# Mutating a minibinder against alkaline shock protein 23

The target was alkaline shock protein 23: MAEETNQGSIRIADDVVAVIAGLAAGKTHGIASMSGGMAEGFAKRVSGKNITKGVQVEVGNLEAAIDLRVIVDYGQPIHKVCRELQQNVKEAVETMTGLHVVEVNVKVDGVHIKETAVQAGNGELR

The starting minibinder was: SKEKEKQLIEFALNWVKKLLKGPKKQNKFLIEILIEFLKFVIKKYEIKSEARDKVLKEDKAENAEEILEEFEEVLEEALNQ

The two are predicted to dock like this:
């Protein structure tokens, strides 16, 4: 496990990884938003600015595992978006922290549909 | 806490120094993430510096070396307080 565990070091590493992952995910093309699961208003009051919304990490001795929950833009090739997301997050975290990212798991919680797309997207004649 | 603040500042500073010493060709995506991370640290810990407002406005990777040098100065000053 952690061979040289400092009390603050482990907690700071988790926070660092989560912030980096969230920033990388938010800058990935095709991602509409991060999905937190809690009402945004409540989460905002508890945590303030939520840069790590939709991000969970498990940081081990020299490794990290990252779980992402996202909303994808409608009409985007979801598999391509998710591959790019995985690559961007892995690259950013490994380069900035030196940890080996063993996996980046992506859960697509939804698709963001613009109001004007409703007429075409639901299969209705509108 | 003060320990967490110092550790994050040291982490950020180490990265700025690595990029300034390394090859001029840098991944633009990574540099932009680093700049946003640096702004996050400066805002979260309310780091004081004469250049604070200038560095918080910078968001272009094309001027990365100049921007990173200013961030380095801000962060080193914070560690010496």
């Amino acid at each position: 496990m952690a061979e040289e565990t400092n009390q603050g070091s482990i907690r700071i590493a988790d926070d660092v990884v989560a912030v980096i992952a969230g920033l990388a995910a938010g800058k990935t093309h095709g991602i509409a938003s991060m999905s937190g699961g809690m009402a945004e208003g409540f989460a905002k009051r508890v945590s303030g600015k939520n840069i790590t919304k939709g991000v969970q990490v498990e940081v081990g001795n020299l490794e990290a595992a990252i779980d992402l929950r996202v909303i994808v833009d409608y009409g985007q090739p979801i598999h391509k978006v998710c591959r790019e997301l995985q690559q961007n997050v892995k690259e950013a975290v490994e380069t900035m922290t030196g940890l080996h990212v063993v996996e980046v798991n992506v859960k697509v919680d939804g698709v963001h549909i613009k109001e004007t797309a409703v007429q075409a997207g639901n299969g209705e004649l509108r | 806490s003060k320990e967490k603040e110092k550790q994050l500042i040291e982490f950020a500073l180490n990265w700025v120094k690595k990029l300034l010493k390394g090859p001029k060709k840098q991944n633009k995506f990574l540099i932009e993430i680093l700049i946003e991370f640096l702004k996050f640290v400066i805002k979260k810990y309310e780091i004081k510096s004469e250049a604070r407002d200038k560095v918080l406005k910078e968001d272009k990777a094309e001027n990365a070396e100049e921007i990173l040098e200013e961030f380095e100065e801000v962060l080193e000053e914070a560690l010496n307080q």

Nothing was measured at the bench, so every structure and outcome here is a model's prediction.

## The contact face of helix 2

The first mutant changed the binder's glutamate 32 to aspartate, and the model reported essentially unaltered binding. Glu32 had only grazed the target's Lys27, while the shorter Asp32 rested against it. Both offer a negative charge near that lysine, which may explain the tie. The starting design remained the template, the best design so far on which each mutant was built.

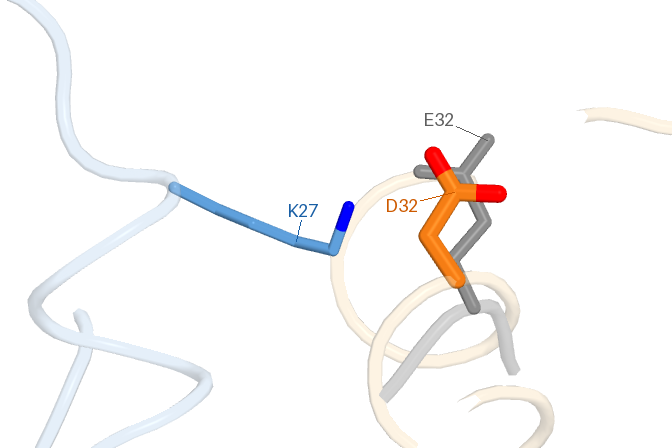
Glutamate 32 to aspartate, with the old side chain gray, the new one orange and the target's Lys27 blue. Dashes in these pictures mark polar contacts in a single prediction; the text follows the consensus of the predictions, so the two can differ.

A double mutant, isoleucine 33 to valine with phenylalanine 40 to tyrosine, showed better predicted binding and became the template. Ile33 had touched the target's Leu23 and Ala24, and the smaller valine kept only Ala24. Tyr40 covered target Val19 and Ile51 just as phenylalanine had. Nearby, binder Phe37 gained target Leu23 and binder Glu36 reached target Lys27. This mutant alone could not say which mutation helped.

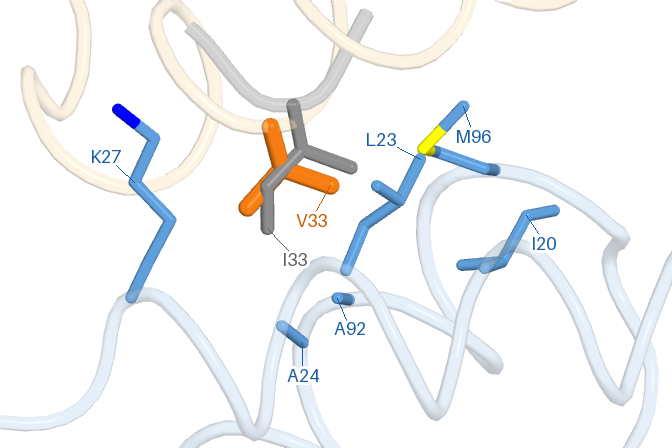
Isoleucine 33 to valine, among target residues including Leu23, Ala24 and Met96.

Grafting tyrosine 40 to phenylalanine onto the template left its predicted grip about the same. Either ring lay against the target's Val19 and Ile51, so the hydroxyl appeared dispensable, which pointed to Val33 as the source of the previous gain. The template kept Tyr40.

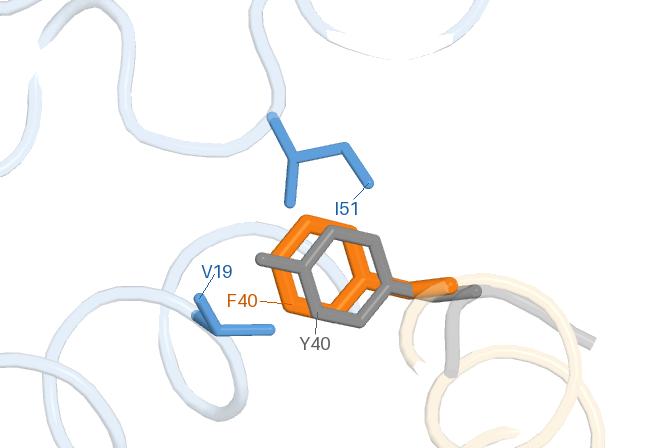
Tyrosine 40 to phenylalanine, beside target Val19 and Ile51.

For phenylalanine 29 to proline, computed binding was far lower. Phe29 had spanned the target's Ala24, Lys27 and Asn88, whereas proline found no lasting contact and the binder shifted position. Losing that broad aromatic surface was the likely cause, perhaps compounded by proline's constraint on the backbone.

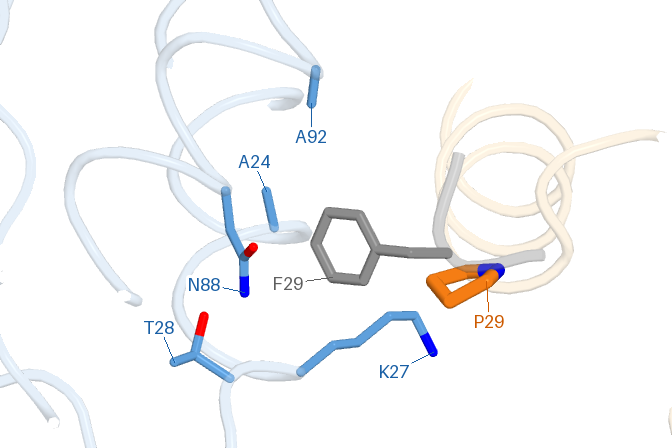
Phenylalanine 29 to proline, with target residues including Ala24, Lys27 and Asn88.

## Around the target's Met96

Carrying alanine 12 to tyrosine, the binder was predicted to bind better than the template, and replaced it. Ala12, on helix 1, had made no consistent contact. Tyrosine was long enough to lie against the target's Met96 and hydrogen bond to its backbone. Binder Val33 and Leu34 also gained Met96, although binder Phe11 lost it and Trp15 gave up its own backbone hydrogen bond there. The gain plausibly came from enclosing the methionine more fully.

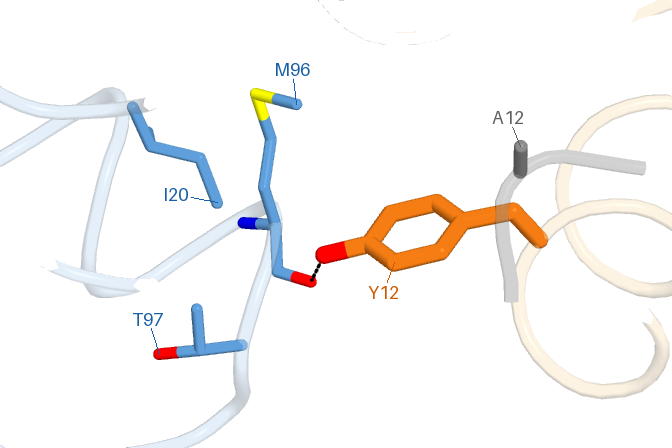
Alanine 12 to tyrosine, near target Ile20, Met96 and Thr97.

For tyrosine 12 to leucine together with leucine 30 to lysine, the model returned severely impaired binding. Leu12 lost both the packing and the hydrogen bond at the target's Met96. Leu30 had covered target Glu91, Ala92 and Thr95, but lysine retained only Thr95 and formed no salt bridge with the glutamate. Either mutation could have done the damage.

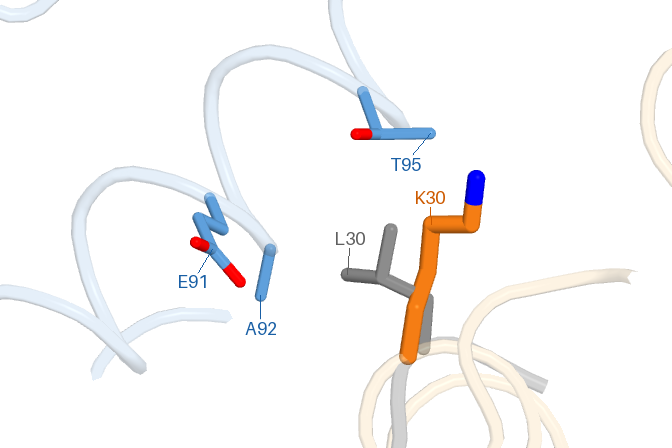
Leucine 30 to lysine, facing target Glu91, Ala92 and Thr95.

The phenylalanine 37 to tryptophan mutant showed poorer predicted binding. Both rings touched the target's Val16, Val19, Ile20 and Met96, while binder Leu8 slipped off target Val16. The larger indole may have fitted this hydrophobic patch less comfortably, though its unchanged partners did not establish that.

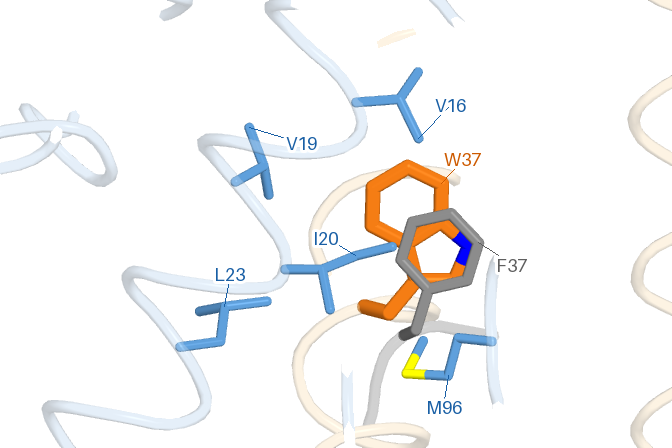
Phenylalanine 37 to tryptophan, with target Val16, Val19, Ile20, Leu23 and Met96.

Reverting valine 33 to isoleucine loosened the template's modelled grip. Both residues met the target's Ala24 and Met96, and binder Leu8 again lost target Val16. The contacts offered little explanation, but the result agreed with the earlier preference for valine, suggesting limited room for an extra carbon.

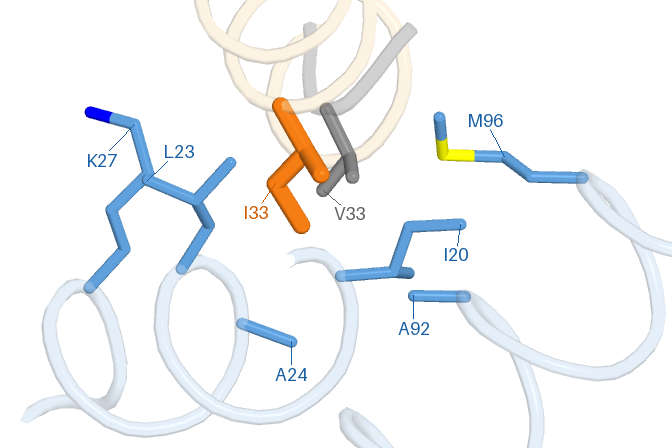
Valine 33 to isoleucine, among target residues including Ile20, Ala24 and Met96.

For leucine 34 to tryptophan, predicted binding was lower. Tryptophan kept leucine's contact with the target's Met96 and added Thr95. However, binder Trp15 lost that same threonine, Tyr12 lost its hydrogen bond, and Leu8 left target Val16. The bulky ring seemed to win its contact at the expense of helix 1.

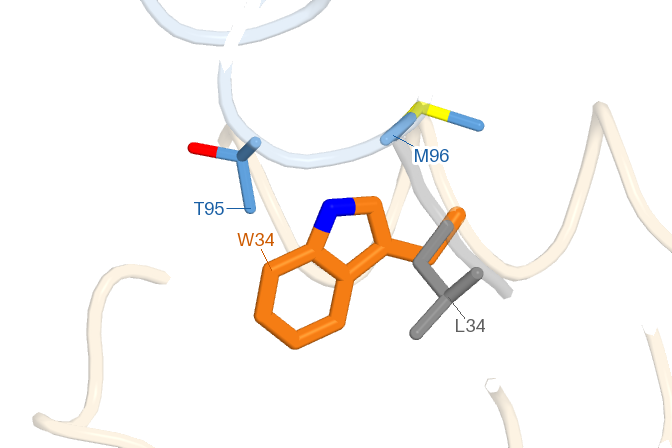
Leucine 34 to tryptophan, beside target Thr95 and Met96.

With leucine 34 to proline, the binder was expected to bind far worse than the template. Proline still touched the target's Met96, but binder Phe29 lost target Lys27, binder Leu8 lost target Val16, and the Tyr12 hydrogen bond disappeared. Proline lacks the amide hydrogen that a helix relies on, so distortion of helix 2 was a reasonable suspect.

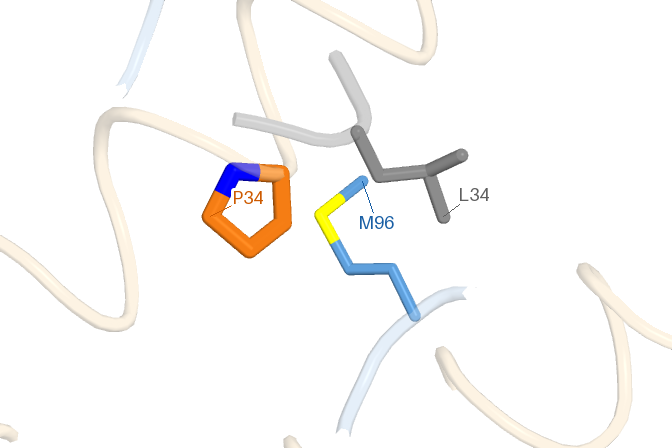
Leucine 34 to proline, next to target Met96.

## Beside the target's Leu23 and Lys27

The model's verdict on glutamate 36 to serine was roughly unchanged binding. Glu36 had leaned on the target's Leu23 and Lys27. Serine kept the leucine contact and hydrogen bonded to the lysine, so a small polar group apparently served as well as a long acidic one. Glu36 stayed in the template.

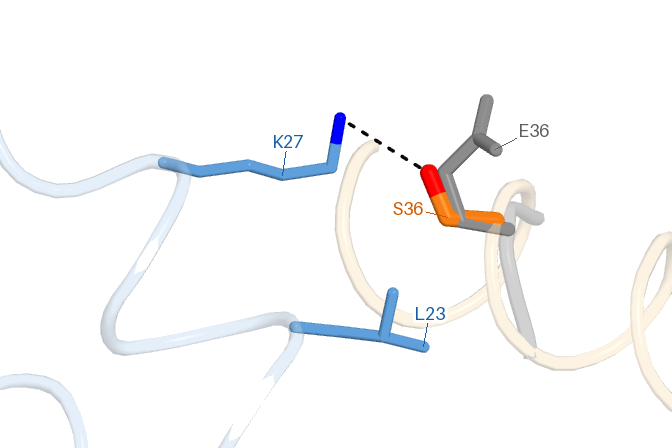
Glutamate 36 to serine, with target Leu23 and Lys27.

## Helix 1 and the hydrophobic centre

The mutant combining leucine 8 to glycine with phenylalanine 11 to aspartate showed much poorer computed binding. Leu8 had sat against the target's Val16, and Phe11 had brushed its Thr5 and Met96. Neither replacement held a contact, the binder moved, and Tyr12 lost its hydrogen bond. Both mutations removed hydrophobic surface and introduced residues that suit helices poorly, so their effects could not be separated.

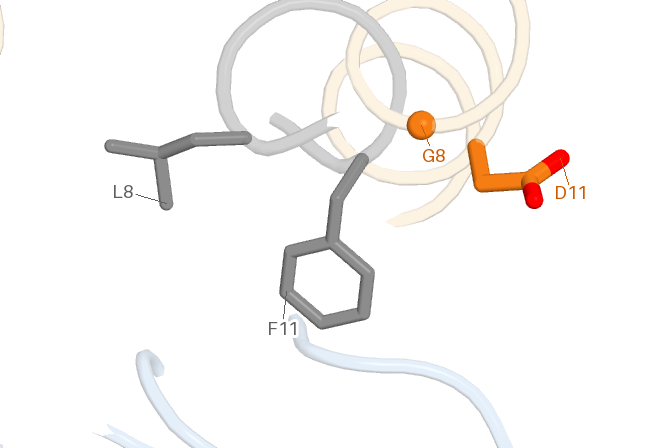
Leucine 8 to glycine and phenylalanine 11 to aspartate, with the old binder overlaid on the new pose and no target residue near enough to draw.

Putting phenylalanine 37 to isoleucine into the template greatly weakened its predicted hold. Isoleucine kept the target's Ile20 and Met96 and picked up Leu23, but no longer reached Val16 or Val19. On the binder, Leu34 also lost target Met96 and Tyr12 its hydrogen bond. Hydrophobicity alone appeared insufficient without the reach of a flat ring.

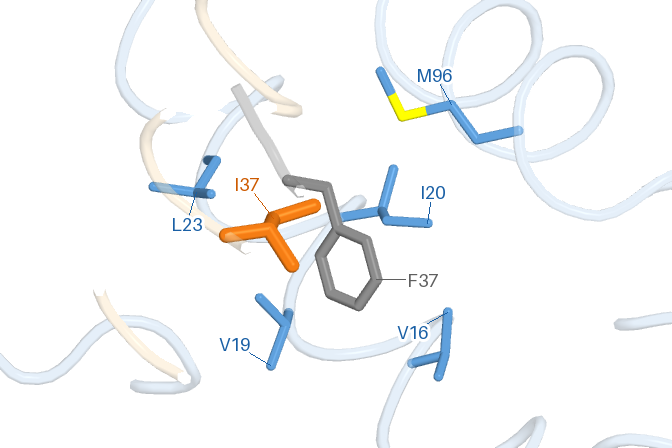
Phenylalanine 37 to isoleucine, facing target Val16, Val19, Ile20, Leu23 and Met96.

For leucine 34 to aspartate, modelled binding fell steeply. Aspartate scarcely reached the target's Met96, where leucine had nestled. As with tryptophan here, binder Leu8 lost target Val16, binder Trp15 lost target Thr95, and Tyr12 lost its hydrogen bond. A carboxylate is costly to bury, which probably made it a poor neighbour for the methionine.

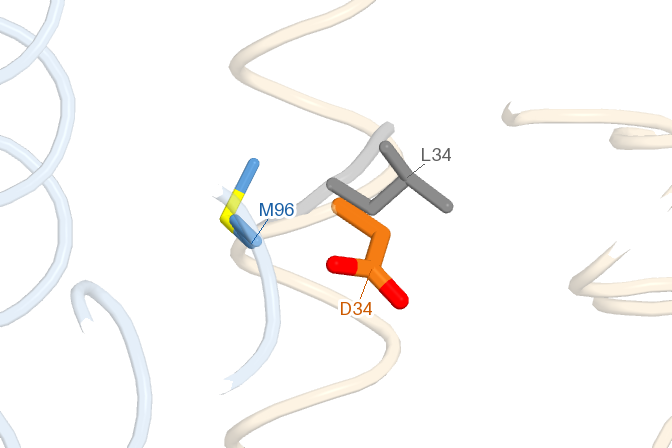
Leucine 34 to aspartate, next to target Met96.

Carrying leucine 8 to methionine, the binder was predicted to bind far worse than the template. Contact with the target's Val16 became marginal and the binder shifted, even as its Phe11 gained target Met96. Branched leucine may have seated helix 1 better than flexible methionine, but the contacts hardly accounted for so large a drop.

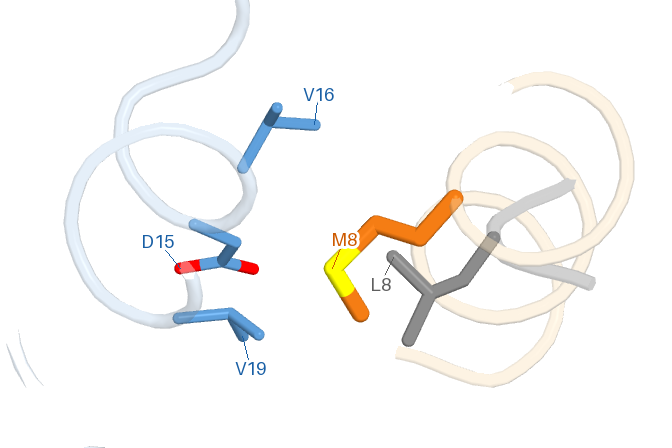
Leucine 8 to methionine near target Asp15, Val16 and Val19, with the old binder overlaid on the new pose.

Given asparagine 27 to lysine plus phenylalanine 37 to valine, the model reported heavily impaired binding. In the binder's loop, the new lysine replaced asparagine's hydrogen bond to target Glu91 with a salt bridge. Val37 touched only the target's Ile20 and Leu23, giving up Val16, Val19 and Met96, and binder Tyr12 lost its hydrogen bond. The isoleucine result made the missing ring the likelier culprit, although the lysine was never tested alone.

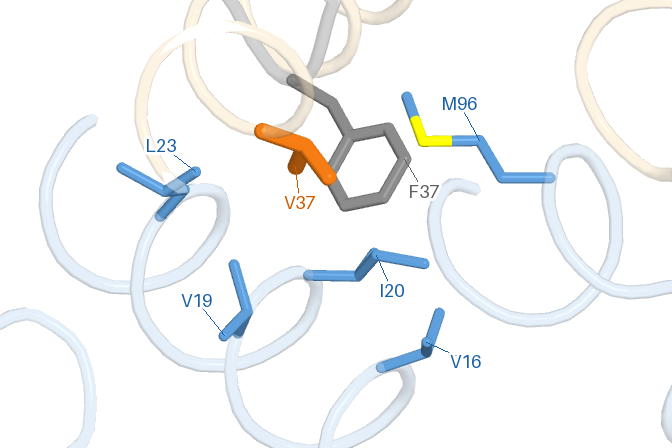
Phenylalanine 37 to valine, with target Val16, Val19, Ile20, Leu23 and Met96.

The leucine 38 to alanine mutant showed better predicted binding and became the template. Neither residue made lasting contact with the target. The hydrogen bond to the target's Met96 backbone passed from binder Tyr12 to Trp15, while Leu8 lost target Val16 and Trp15 lost target Thr95. A smaller side chain may have let the binder's helices settle differently, but the contacts did not explain the gain. The same losses had accompanied several poorer mutants, so they were unlikely to explain those results by themselves.

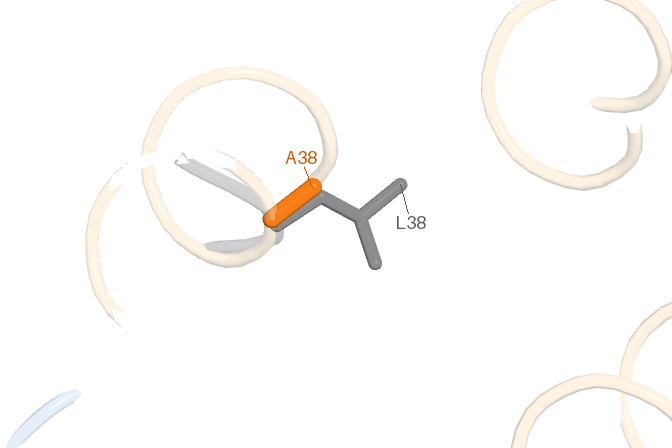
Leucine 38 to alanine, with no target residue near enough to draw.

## The whole interface

The best design carried isoleucine 33 to valine, phenylalanine 40 to tyrosine, alanine 12 to tyrosine and leucine 38 to alanine. It was predicted to bind far better than the start, with a confidently modelled interface.

Its sequence was: SKEKEKQLIEFYLNWVKKLLKGPKKQNKFLIEVLIEFAKYVIKKYEIKSEARDKVLKEDKAENAEEILEEFEEVLEEALNQ

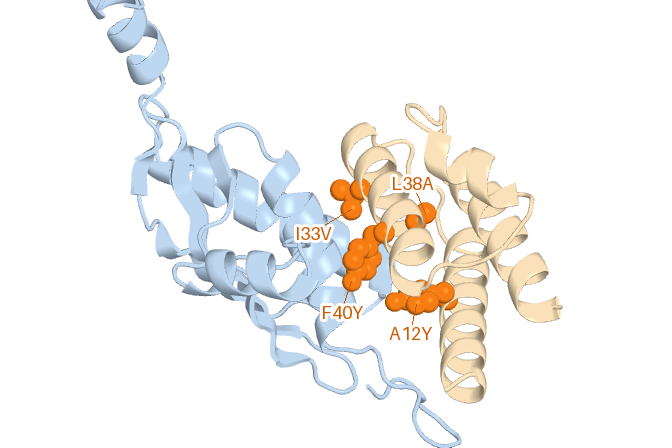
The final complex, with the target pale blue, the binder pale orange and the side chains that differ from the start as orange spheres.

The predictions favored a closely fitted hydrophobic face. At its centre, binder Phe37 covered the target's Val16, Val19, Ile20, Leu23 and Met96, and phenylalanine outperformed both a larger ring and a branched chain. Around it, the binder did best with phenylalanine at 29, valine at 33 and leucine at 34, while Leu30 covered target Glu91, Ala92 and Thr95.

On helix 1, the predictions favored tyrosine at 12, which ended up against target Val16 as binder Trp15 bonded to the target's Met96 backbone. They also preferred leucine at 8 and, on helix 2, alanine at 38, though neither held a target contact in the final complex. Binder positions 32, 36 and 40 were more forgiving, accepting aspartate, serine and phenylalanine respectively.

By these predictions, the things to avoid were proline at 29 or 34, a negative charge at 34, extra bulk at 33, 34 or 37, loss of the ring at 37, and stripping the hydrophobic side chains from 8 and 11 together.